# Designing a minibinder for a Kosmotoga HEPN protein

The target is a HEPN AbiU2-like domain-containing protein from Kosmotoga, possibly just one domain of it. The site is a mostly helical surface where hydrophobic side chains lie among charged ones, beside an acidic loop. An 86-residue minibinder meets it with its second and third helices.

Target sequence: MKLESILKPEAVDAFYRRKTVFTEEIKILNNIVDALEELDDLPVKTALFEIACVRSVKLLLNSGYTFRNLRLFLYGNVLKPFRKKLSSALEKLENKEKELEATIRKVKNFRDHQIVHLDPRFAFEGEKNEGISLKDIKEILEYLQESVRVIFEAEY

Starting binder: SSFRDDLAELRRLLRKAARLLDDDDEDDQRYFEVLKDLYKEIAADDDDDDDEDDRRDKSRVAQILRRILEELIEELEEKRRRRHHH

Predicted complex (target, then binder):
């Protein structure tokens, strides 16, 4: 039984709107990562990598269409017989997100400081916000893809 | 569609997004600058580049950027409707 079948009927349209948003965001990020692995043009790769950093944490913010708000939405709208199964699945995802917390924070810092301002203190101090790599983005993408599979595509 | 057509569409979308941007939203402004920088990089060698692999790669990136801009425009239009409705 899919997750939309275990929600309050009035929540189903809002659930599908979220499904569409999350699925498209992850598809776009996956396409960016695939391109970054194949491109040779360094200026293009650099600009695209900055976009990947911004987009990789978009769904992990506190406000907007985010997994945090999606989980809150689901907890508030799941039918009583299915609460335990949903809670168990979402707790596993939350634990995986916590394992990535340092990586996510590193990418958010890069987004905020490296992209918008060539801040001389970060550029010349040697602080390791510059330690962001495509591997970090791929780890986040894997978590996002698993979250979509658990929430939107698995059966309960 | 040709790479020149893709670049022309990107220019159109960039102009549309620029008109919709809220001056007070620093995060959207910063992100838009990164998107403009990507466009500049893929457009820079448009007239001289004989490398088919390079052209193919830039066309692929143009398609990704197009989808990103389309989503940004939709989000900006929604924000504008909410603000003007009240």
């Amino acid at each position: 039984m899919k997750l939309e079948s275990i929600l309050k009927p009035e929540a189903v349209d809002a659930f599908y709107r979220r499904k569409t948003v999350f699925t498209e965001e992850i598809k776009i990020l996956n396409n960016i990562v695939d391109a970054l692995e194949e491109l040779d043009d360094l200026p293009v790769k650099t600009a695209l990598f900055e976009i990947a950093c911004v987009r990789s944490v978009k769904l992990l913010l506190n406000s907007g269409y985010t997994f945090r708000n999606l989980r809150l939405f689901l907890y508030g709208n799941v039918l009583k017989p299915f609460r335990k199964k949903l809670s168990s699945a979402l707790e596993k995802l939350e634990n995986k997100e916590k394992e990535l917390e340092a990586t996510i924070r590193k990418v958010k810092n890069f987004r905020d400081h490296q992209i918008v301002h060539l801040d001389p203190r970060f550029a010349f101090e040697g602080e390791k916000n510059e330690g962001i790599s495509l591997k970090d983005i791929k780890e986040i993408l894997e978590y996002l893809q698993e979250s979509v599979r658990v929430i939107f595509e698995a059966e309960y | 569609s040709s790479f020149r057509d893709d670049l022309a569409e990107l220019r159109r979308l960039l102009r549309k997004a620029a008109r919709l941007l809220d001056d007070d939203d620093e995060d959207d402004q910063r992100y838009f600058e990164v998107l403009k920088d990507l466009y500049k990089e893929i457009a820079a060698d448009d007239d001289d580049d004989d490398d088919e692999d390079d052209r193919r790669d830039k066309s692929r990136v143009a398609q990704i950027l197009r989808r990103i801009l389309e989503e940004l425009i939709e989000e900006l239009e929604e924000k504008r409707r909410r603000r003007h409705h009240h």

All structures and binding effects here are computed, so however plausible they seem, none is a measurement. Each step applies script-chosen edits to the running best, initially the starting binder.

## Step 1

Would ordering Ile42Met + Glu75Thr give me a better binder than I have now?

Prediction: No, a far worse binder. In the starting design, Ile42 on helix 2 rests against target Val44, and Glu75 on helix 3 forms a salt bridge with target Lys58. The variant cannot be placed reliably on the target, so its contacts cannot show which edit does the damage.

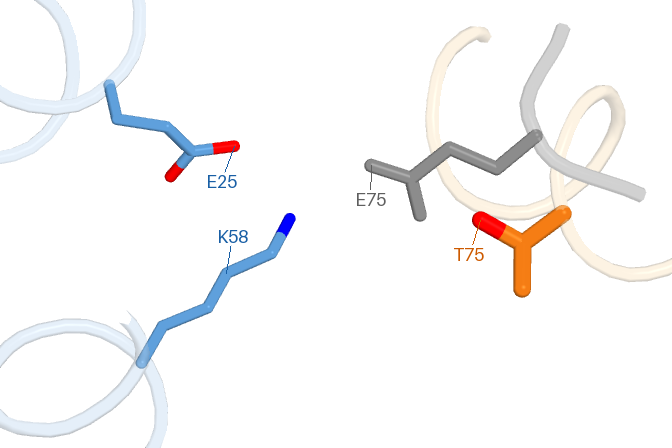
Glu75Thr near target Glu25 and Lys58, with the old side chain gray, the new one orange and target residues blue. Throughout, dashed lines are the polar contacts of just the one model drawn; a bond that most other predictions lack is treated as absent in the text.

## Step 2

Does the Leu35Tyr + Asp37Asn variant lose affinity for the target?

Prediction: No, it gains affinity and becomes the running best. On helix 2, Tyr35 keeps leucine's contact with target Ile51, while Asn37 sheds a negative charge and just grazes target Ala47. Nearby, binder Tyr31 moves its hydrogen bond from target Arg55 to Arg111, and binder Arg30 bonds to the Arg111 backbone. This rearrangement may explain the gain, though neither edit is isolated.

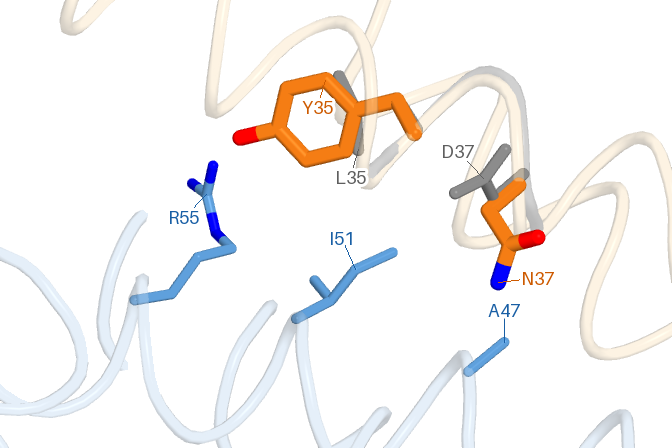
Leu35Tyr + Asp37Asn with target Ala47, Ile51 and Arg55.

## Step 3

True or false: relative to the running best, Leu38Gln + Arg60Tyr would favor binding to the target.

Prediction: False; it would strongly disfavor binding. Binder Leu38 normally nestles against target Ala47, Leu48 and Ile51, while Arg60 on helix 3 touches target Ala35 and pairs with target Glu38. No dependable complex emerges. A polar amide on a hydrophobic patch and a lost charge pair are both plausible causes.

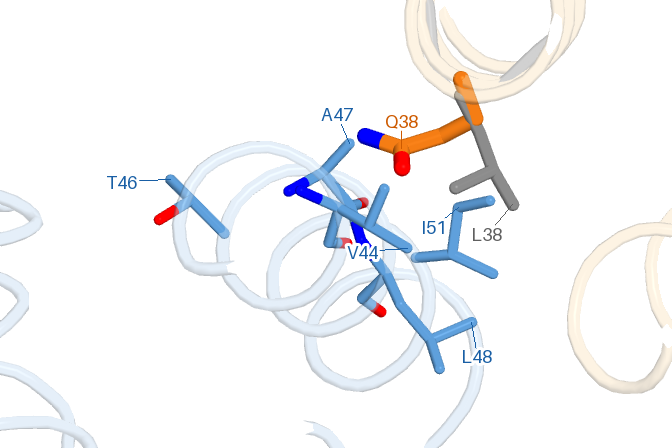
Leu38Gln laid onto the earlier design's pose, near target Ala47, Leu48 and Ile51.

## Step 4

Does the Arg30Lys + Ile42Tyr variant bind the target less well than the running best?

Prediction: Yes, far less well. Before the edits, binder Arg30 bonds to the backbone of target Arg111 and touches Asp112, while binder Ile42 meets target Val44. The variant's placement is uncertain. Lysine preserves the positive charge, so the bulky tyrosine ring seems the likelier problem.

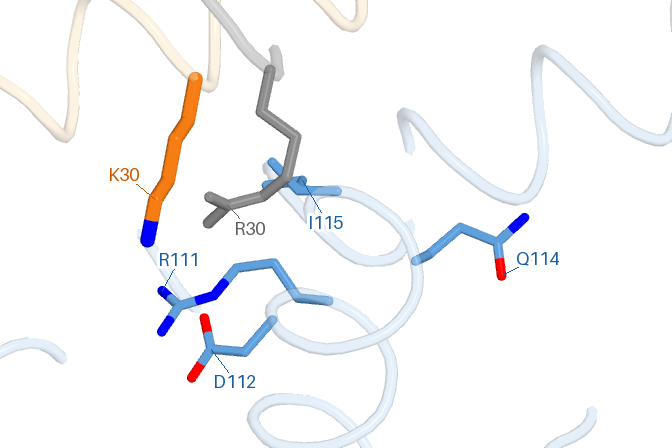
Arg30Lys beside target Arg111, Asp112, Gln114 and Ile115.

## Step 5

Is the Arg30Leu + Ile64Arg variant better, worse, or the same as the running best for binding the target?

Prediction: Far worse. Leucine cannot make the side-chain hydrogen bond that binder Arg30 offers target Arg111. On helix 3, arginine puts a long, charged group where Ile64 fits against target Asn31 and Ile32. Either could hurt, and there is no trustworthy bound structure to decide between them.

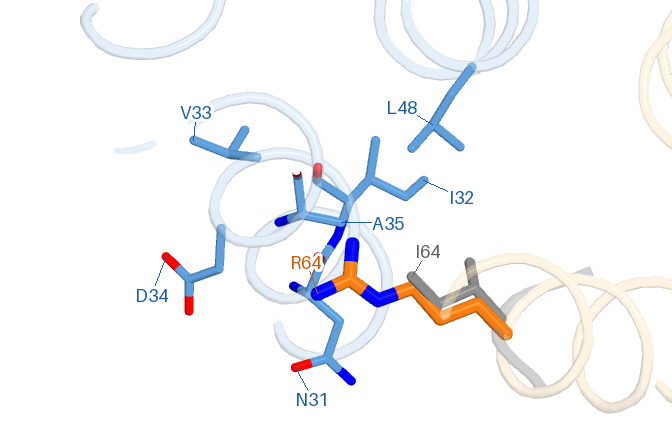
Ile64Arg overlaid on the earlier design's pose, near target Asn31, Ile32 and Ala35.

## Step 6

Would ordering Ile64Val + Glu71Met give me a better binder than I have now?

Prediction: No, a worse binder. The shorter Val64 still reaches target Ile32 but loses Asn31. Further along helix 3, Met71 lies against target Glu24, Glu25 and Ile28, giving up glutamate's salt bridges to target Arg55 and Lys58. Binder Arg30 also loses its hydrogen bond. The new packing apparently fails to repay these losses.

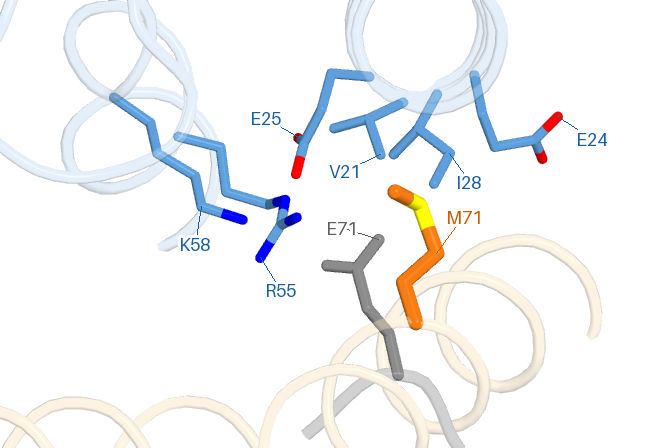
Glu71Met among target Glu24, Glu25, Ile28, Arg55 and Lys58.

## Step 7

Does the Tyr31Phe + Asp53Lys variant lose affinity for the target?

Prediction: No, it gains affinity, and both edits are carried forward. Phe31 loses the hydrogen bond to target Arg111 but keeps its ring against that residue and target Val54. On helix 3, Asp53 has no lasting contact, whereas Lys53 forms a salt bridge with target Asp40 and a hydrogen bond to the backbone of target Glu38. A positive charge facing the acidic loop is the likely benefit, although the paired edits leave this unproven.

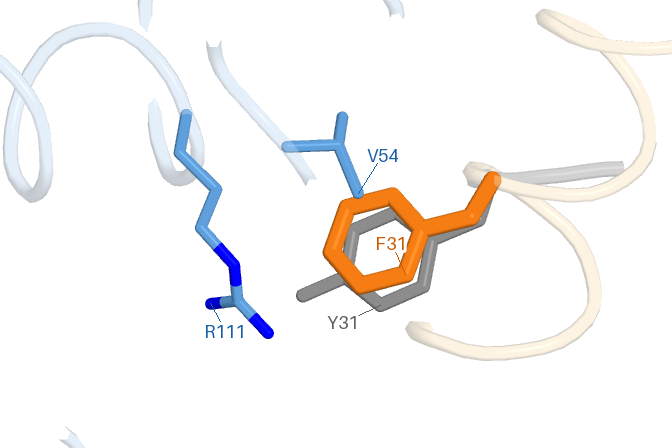
Tyr31Phe beside target Val54 and Arg111.

## Step 8

True or false: relative to the running best, Phe31Tyr + Leu38Asp would favor binding to the target.

Prediction: False; it would strongly disfavor binding. The restored Tyr31 touches target Val54 but not Arg111. Asp38 stays against target Ala47 and Ile51, loses Leu48 and brings its negative charge near target Glu50. Binder Ile42 also leaves target Val44, and binder Lys58 loses its salt bridge. Since earlier running bests carry Tyr31, burying a carboxylate is the more probable cause.

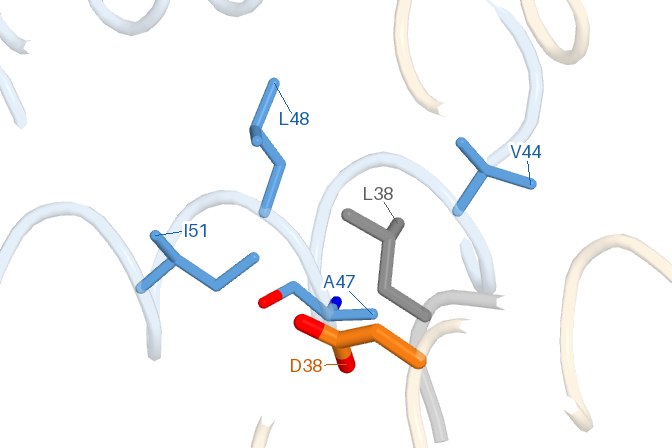
Leu38Asp with target Val44, Ala47, Leu48 and Ile51.

## Step 9

Does the Lys58Glu + Glu75Tyr variant bind the target less well than the running best?

Prediction: Yes, less well. Helix 3 gives up the salt bridges from binder Lys58 to target Asp41 and from binder Glu75 to the target's own Lys58. Neither replacement finds a stable partner. Reversing a positive charge beside the acidic loop may be costly, but the two effects are not separated.

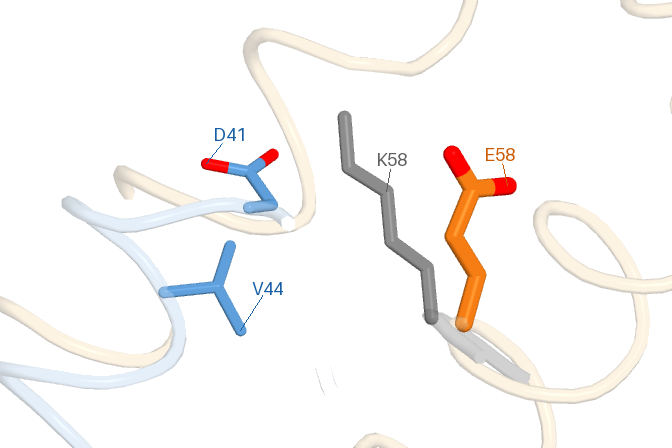
Lys58Glu near target Asp41 and Val44.

## Step 10

Is the Asp57Phe + Glu71Ser variant better, worse, or the same as the running best for binding the target?

Prediction: Far worse. Phe57 keeps aspartate's contact with target Leu39 and adds Glu38, but binder Lys53 loses its hydrogen bond to that Glu38 backbone. The small Ser71 only brushes target Glu25 and Arg55, and the salt bridges from position 71 disappear. Helix 3 may thus be loosened at two separate points.

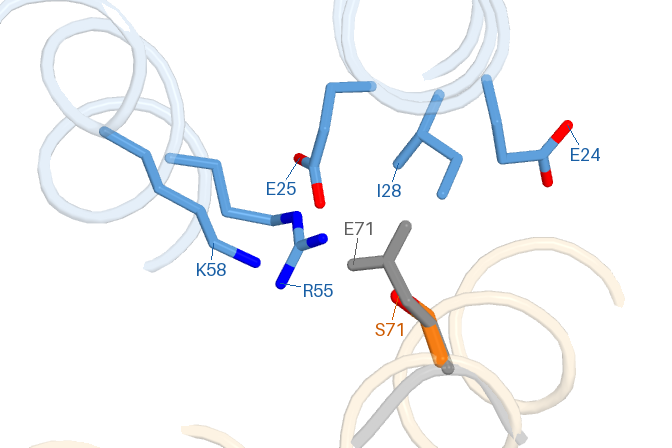
Glu71Ser with target Glu25, Ile28, Arg55 and Lys58.

## Step 11

Would ordering Phe31Glu + Lys58Tyr give me a better binder than I have now?

Prediction: No, a roughly equivalent binder, so the running best stays. Glu31 retains contact with target Val54 but loses Arg111. Tyr58 replaces the salt bridge to target Asp41 with a hydrogen bond and packing against the same residue. This suggests that a neutral donor can serve there, and that position 31 can do without a ring.

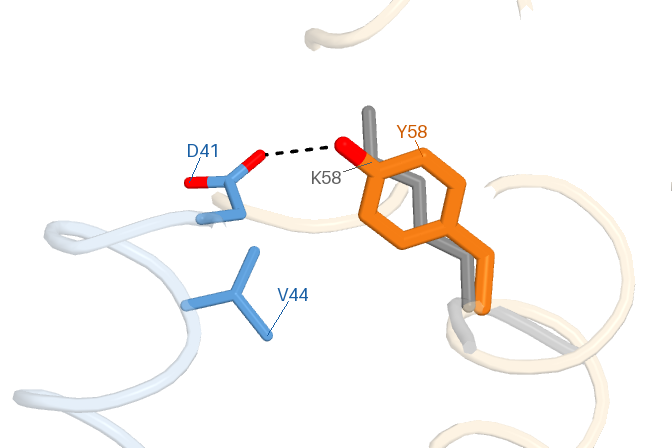
Lys58Tyr beside target Asp41 and Val44.

## Step 12

Does the Phe31Glu + Glu71Ser variant lose affinity for the target?

Prediction: No, affinity is roughly preserved, though the edits are not kept. Ser71 again forfeits its salt bridges, and binder Arg30 loses its contacts. However, Glu31, still against target Val54, now pairs with target Arg55 and may compensate. The contrast with step 10 could reflect that compensation, a penalty from Phe57, or both.

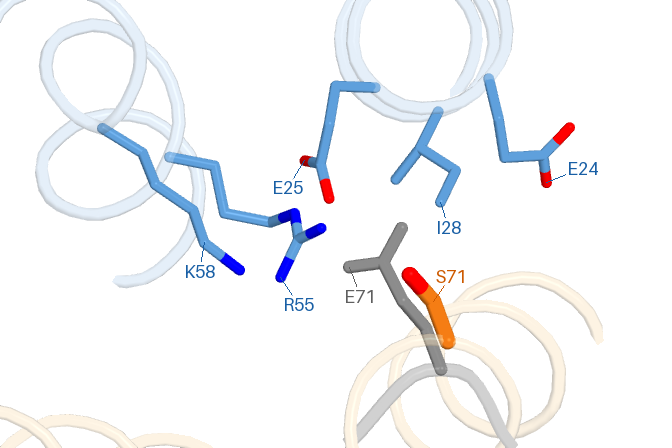
Glu71Ser near target Glu24, Glu25, Ile28, Arg55 and Lys58.

## Step 13

True or false: relative to the running best, Leu10Asn + Val34Leu would favor binding to the target.

Prediction: True, and this becomes the running best. On helix 2, Val34 touches target Glu50 and Ile51; the longer Leu34 keeps both and reaches target Val54, although binder Arg30 slips off target Asp112. Position 10, on helix 1, has no sustained target contact before or after. Fuller hydrophobic packing by Leu34 is the natural inference, but it is not tested alone.

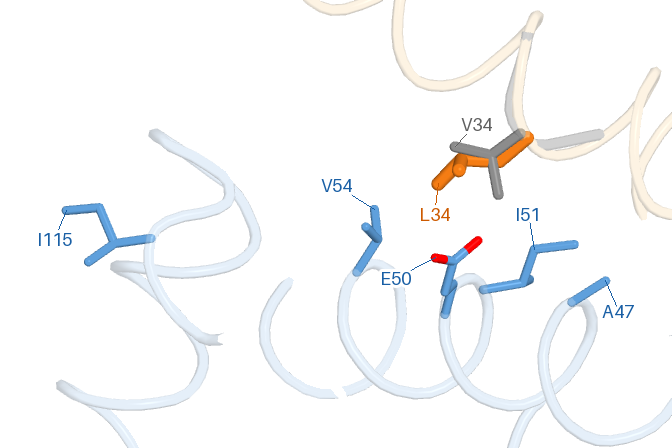
Val34Leu among target Ala47, Glu50, Ile51 and Val54.

## Step 14

Does the Arg30Tyr + Ile64Lys variant bind the target less well than the running best?

Prediction: Yes, far less well. The edits replace the arginine that bonds to target Arg111 and the isoleucine seated on target Asn31 and Ile32, and no convincing bound arrangement results. As in step 5, a charge at position 64 is suspect, but both variants also alter position 30.

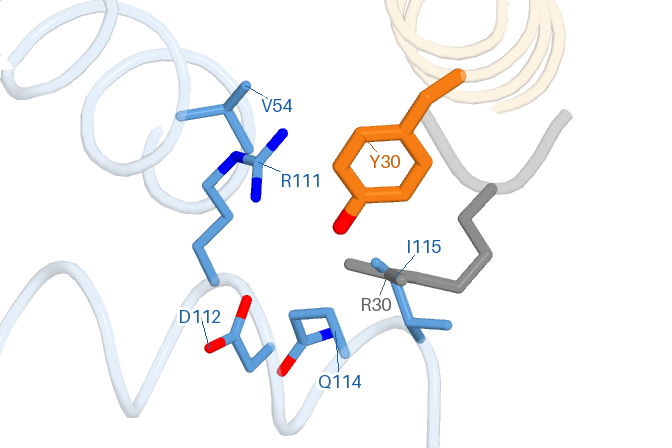
Arg30Tyr near target Val54, Arg111, Asp112 and Gln114.

## Step 15

Is the Phe31Asn + Glu75Arg variant better, worse, or the same as the running best for binding the target?

Prediction: About the same, and neither edit is kept. Binder Asn31 loses the ring's contact with target Arg111 and only skims target Val54. Arg75 has no settled partner, losing the salt bridge to target Lys58 but also escaping the like charge of target Glu25. Those electrostatic changes may cancel; the contacts do not explain why the lost packing costs so little.

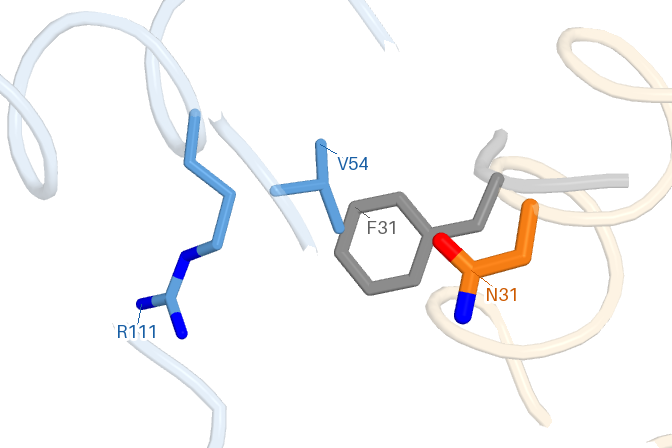
Phe31Asn beside target Val54 and Arg111.

## Step 16

Would ordering Arg30Lys + Asp46Ser give me a better binder than I have now?

Prediction: No, a roughly equivalent binder, leaving the running best unchanged. Lys30 preserves the hydrogen bond to the backbone of target Arg111 and touches target Gln114. In the binder's loop, Ser46 removes a negative charge near target Asp41 without evident benefit. Tolerance of Lys30 here strengthens the suspicion against Ile42Tyr in step 4.

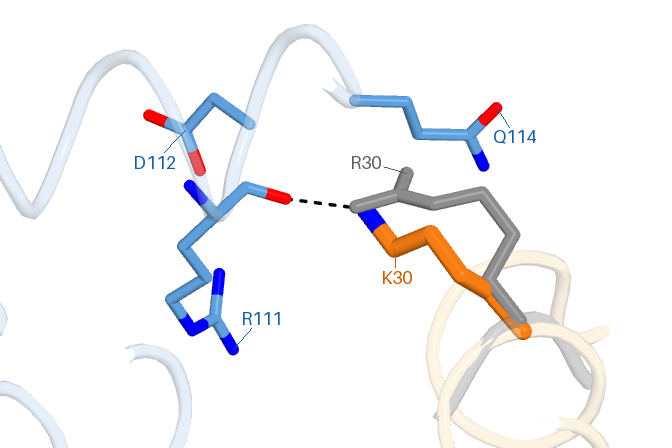
Arg30Lys with target Arg111, Asp112 and Gln114.

## Which design comes out best?

The design from step 13 is predicted to bind far better than the start, with a confidently modelled interface. It carries Leu10Asn + Tyr31Phe + Val34Leu + Leu35Tyr + Asp37Asn + Asp53Lys.

Final binder: SSFRDDLAENRRLLRKAARLLDDDDEDDQRFFELYKNLYKEIAADDDDDDDEKDRRDKSRVAQILRRILEELIEELEEKRRRRHHH

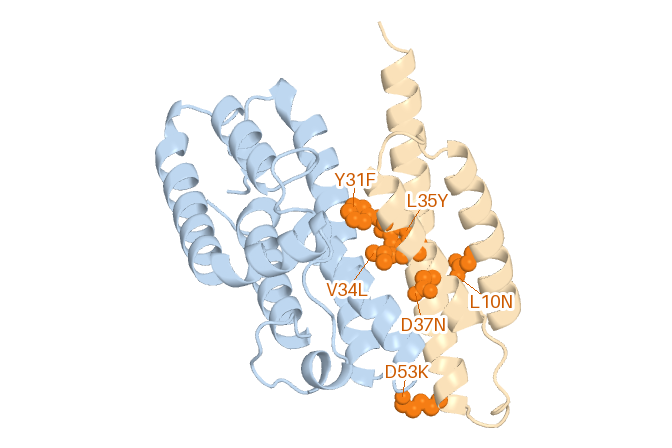
The final complex, with the target pale blue, the binder pale orange and side chains that differ from the start as orange spheres.

## What does this target want from a binder?

The predictions favor a hydrophobic center, though paired edits make each position's role an inference. On helix 2, Leu34, Tyr35, Leu38 and Ile42 cover the target stripe from Val44 to Val54, with Tyr35 also hydrogen bonding to target Arg55 in the final model. On helix 3, Val61, Ile64 and Ile68 add aliphatic packing against target Leu39, Ile32 and Ile28, respectively.

Around that center, they favor complementary polar groups on the binder: Lys53 and either lysine or tyrosine at 58 for the acidic loop, arginine or lysine at 30 for the target Arg111 backbone, and a carboxylate such as Glu71 near target Arg55. Binder positions 31 and 75 appear more forgiving.

They argue against polar or charged replacements for binder Leu38, charged or shorter ones for Ile64, and methionine or tyrosine for Ile42. Beside the acidic loop, glutamate at binder position 58 and phenylalanine at 57 also look best avoided.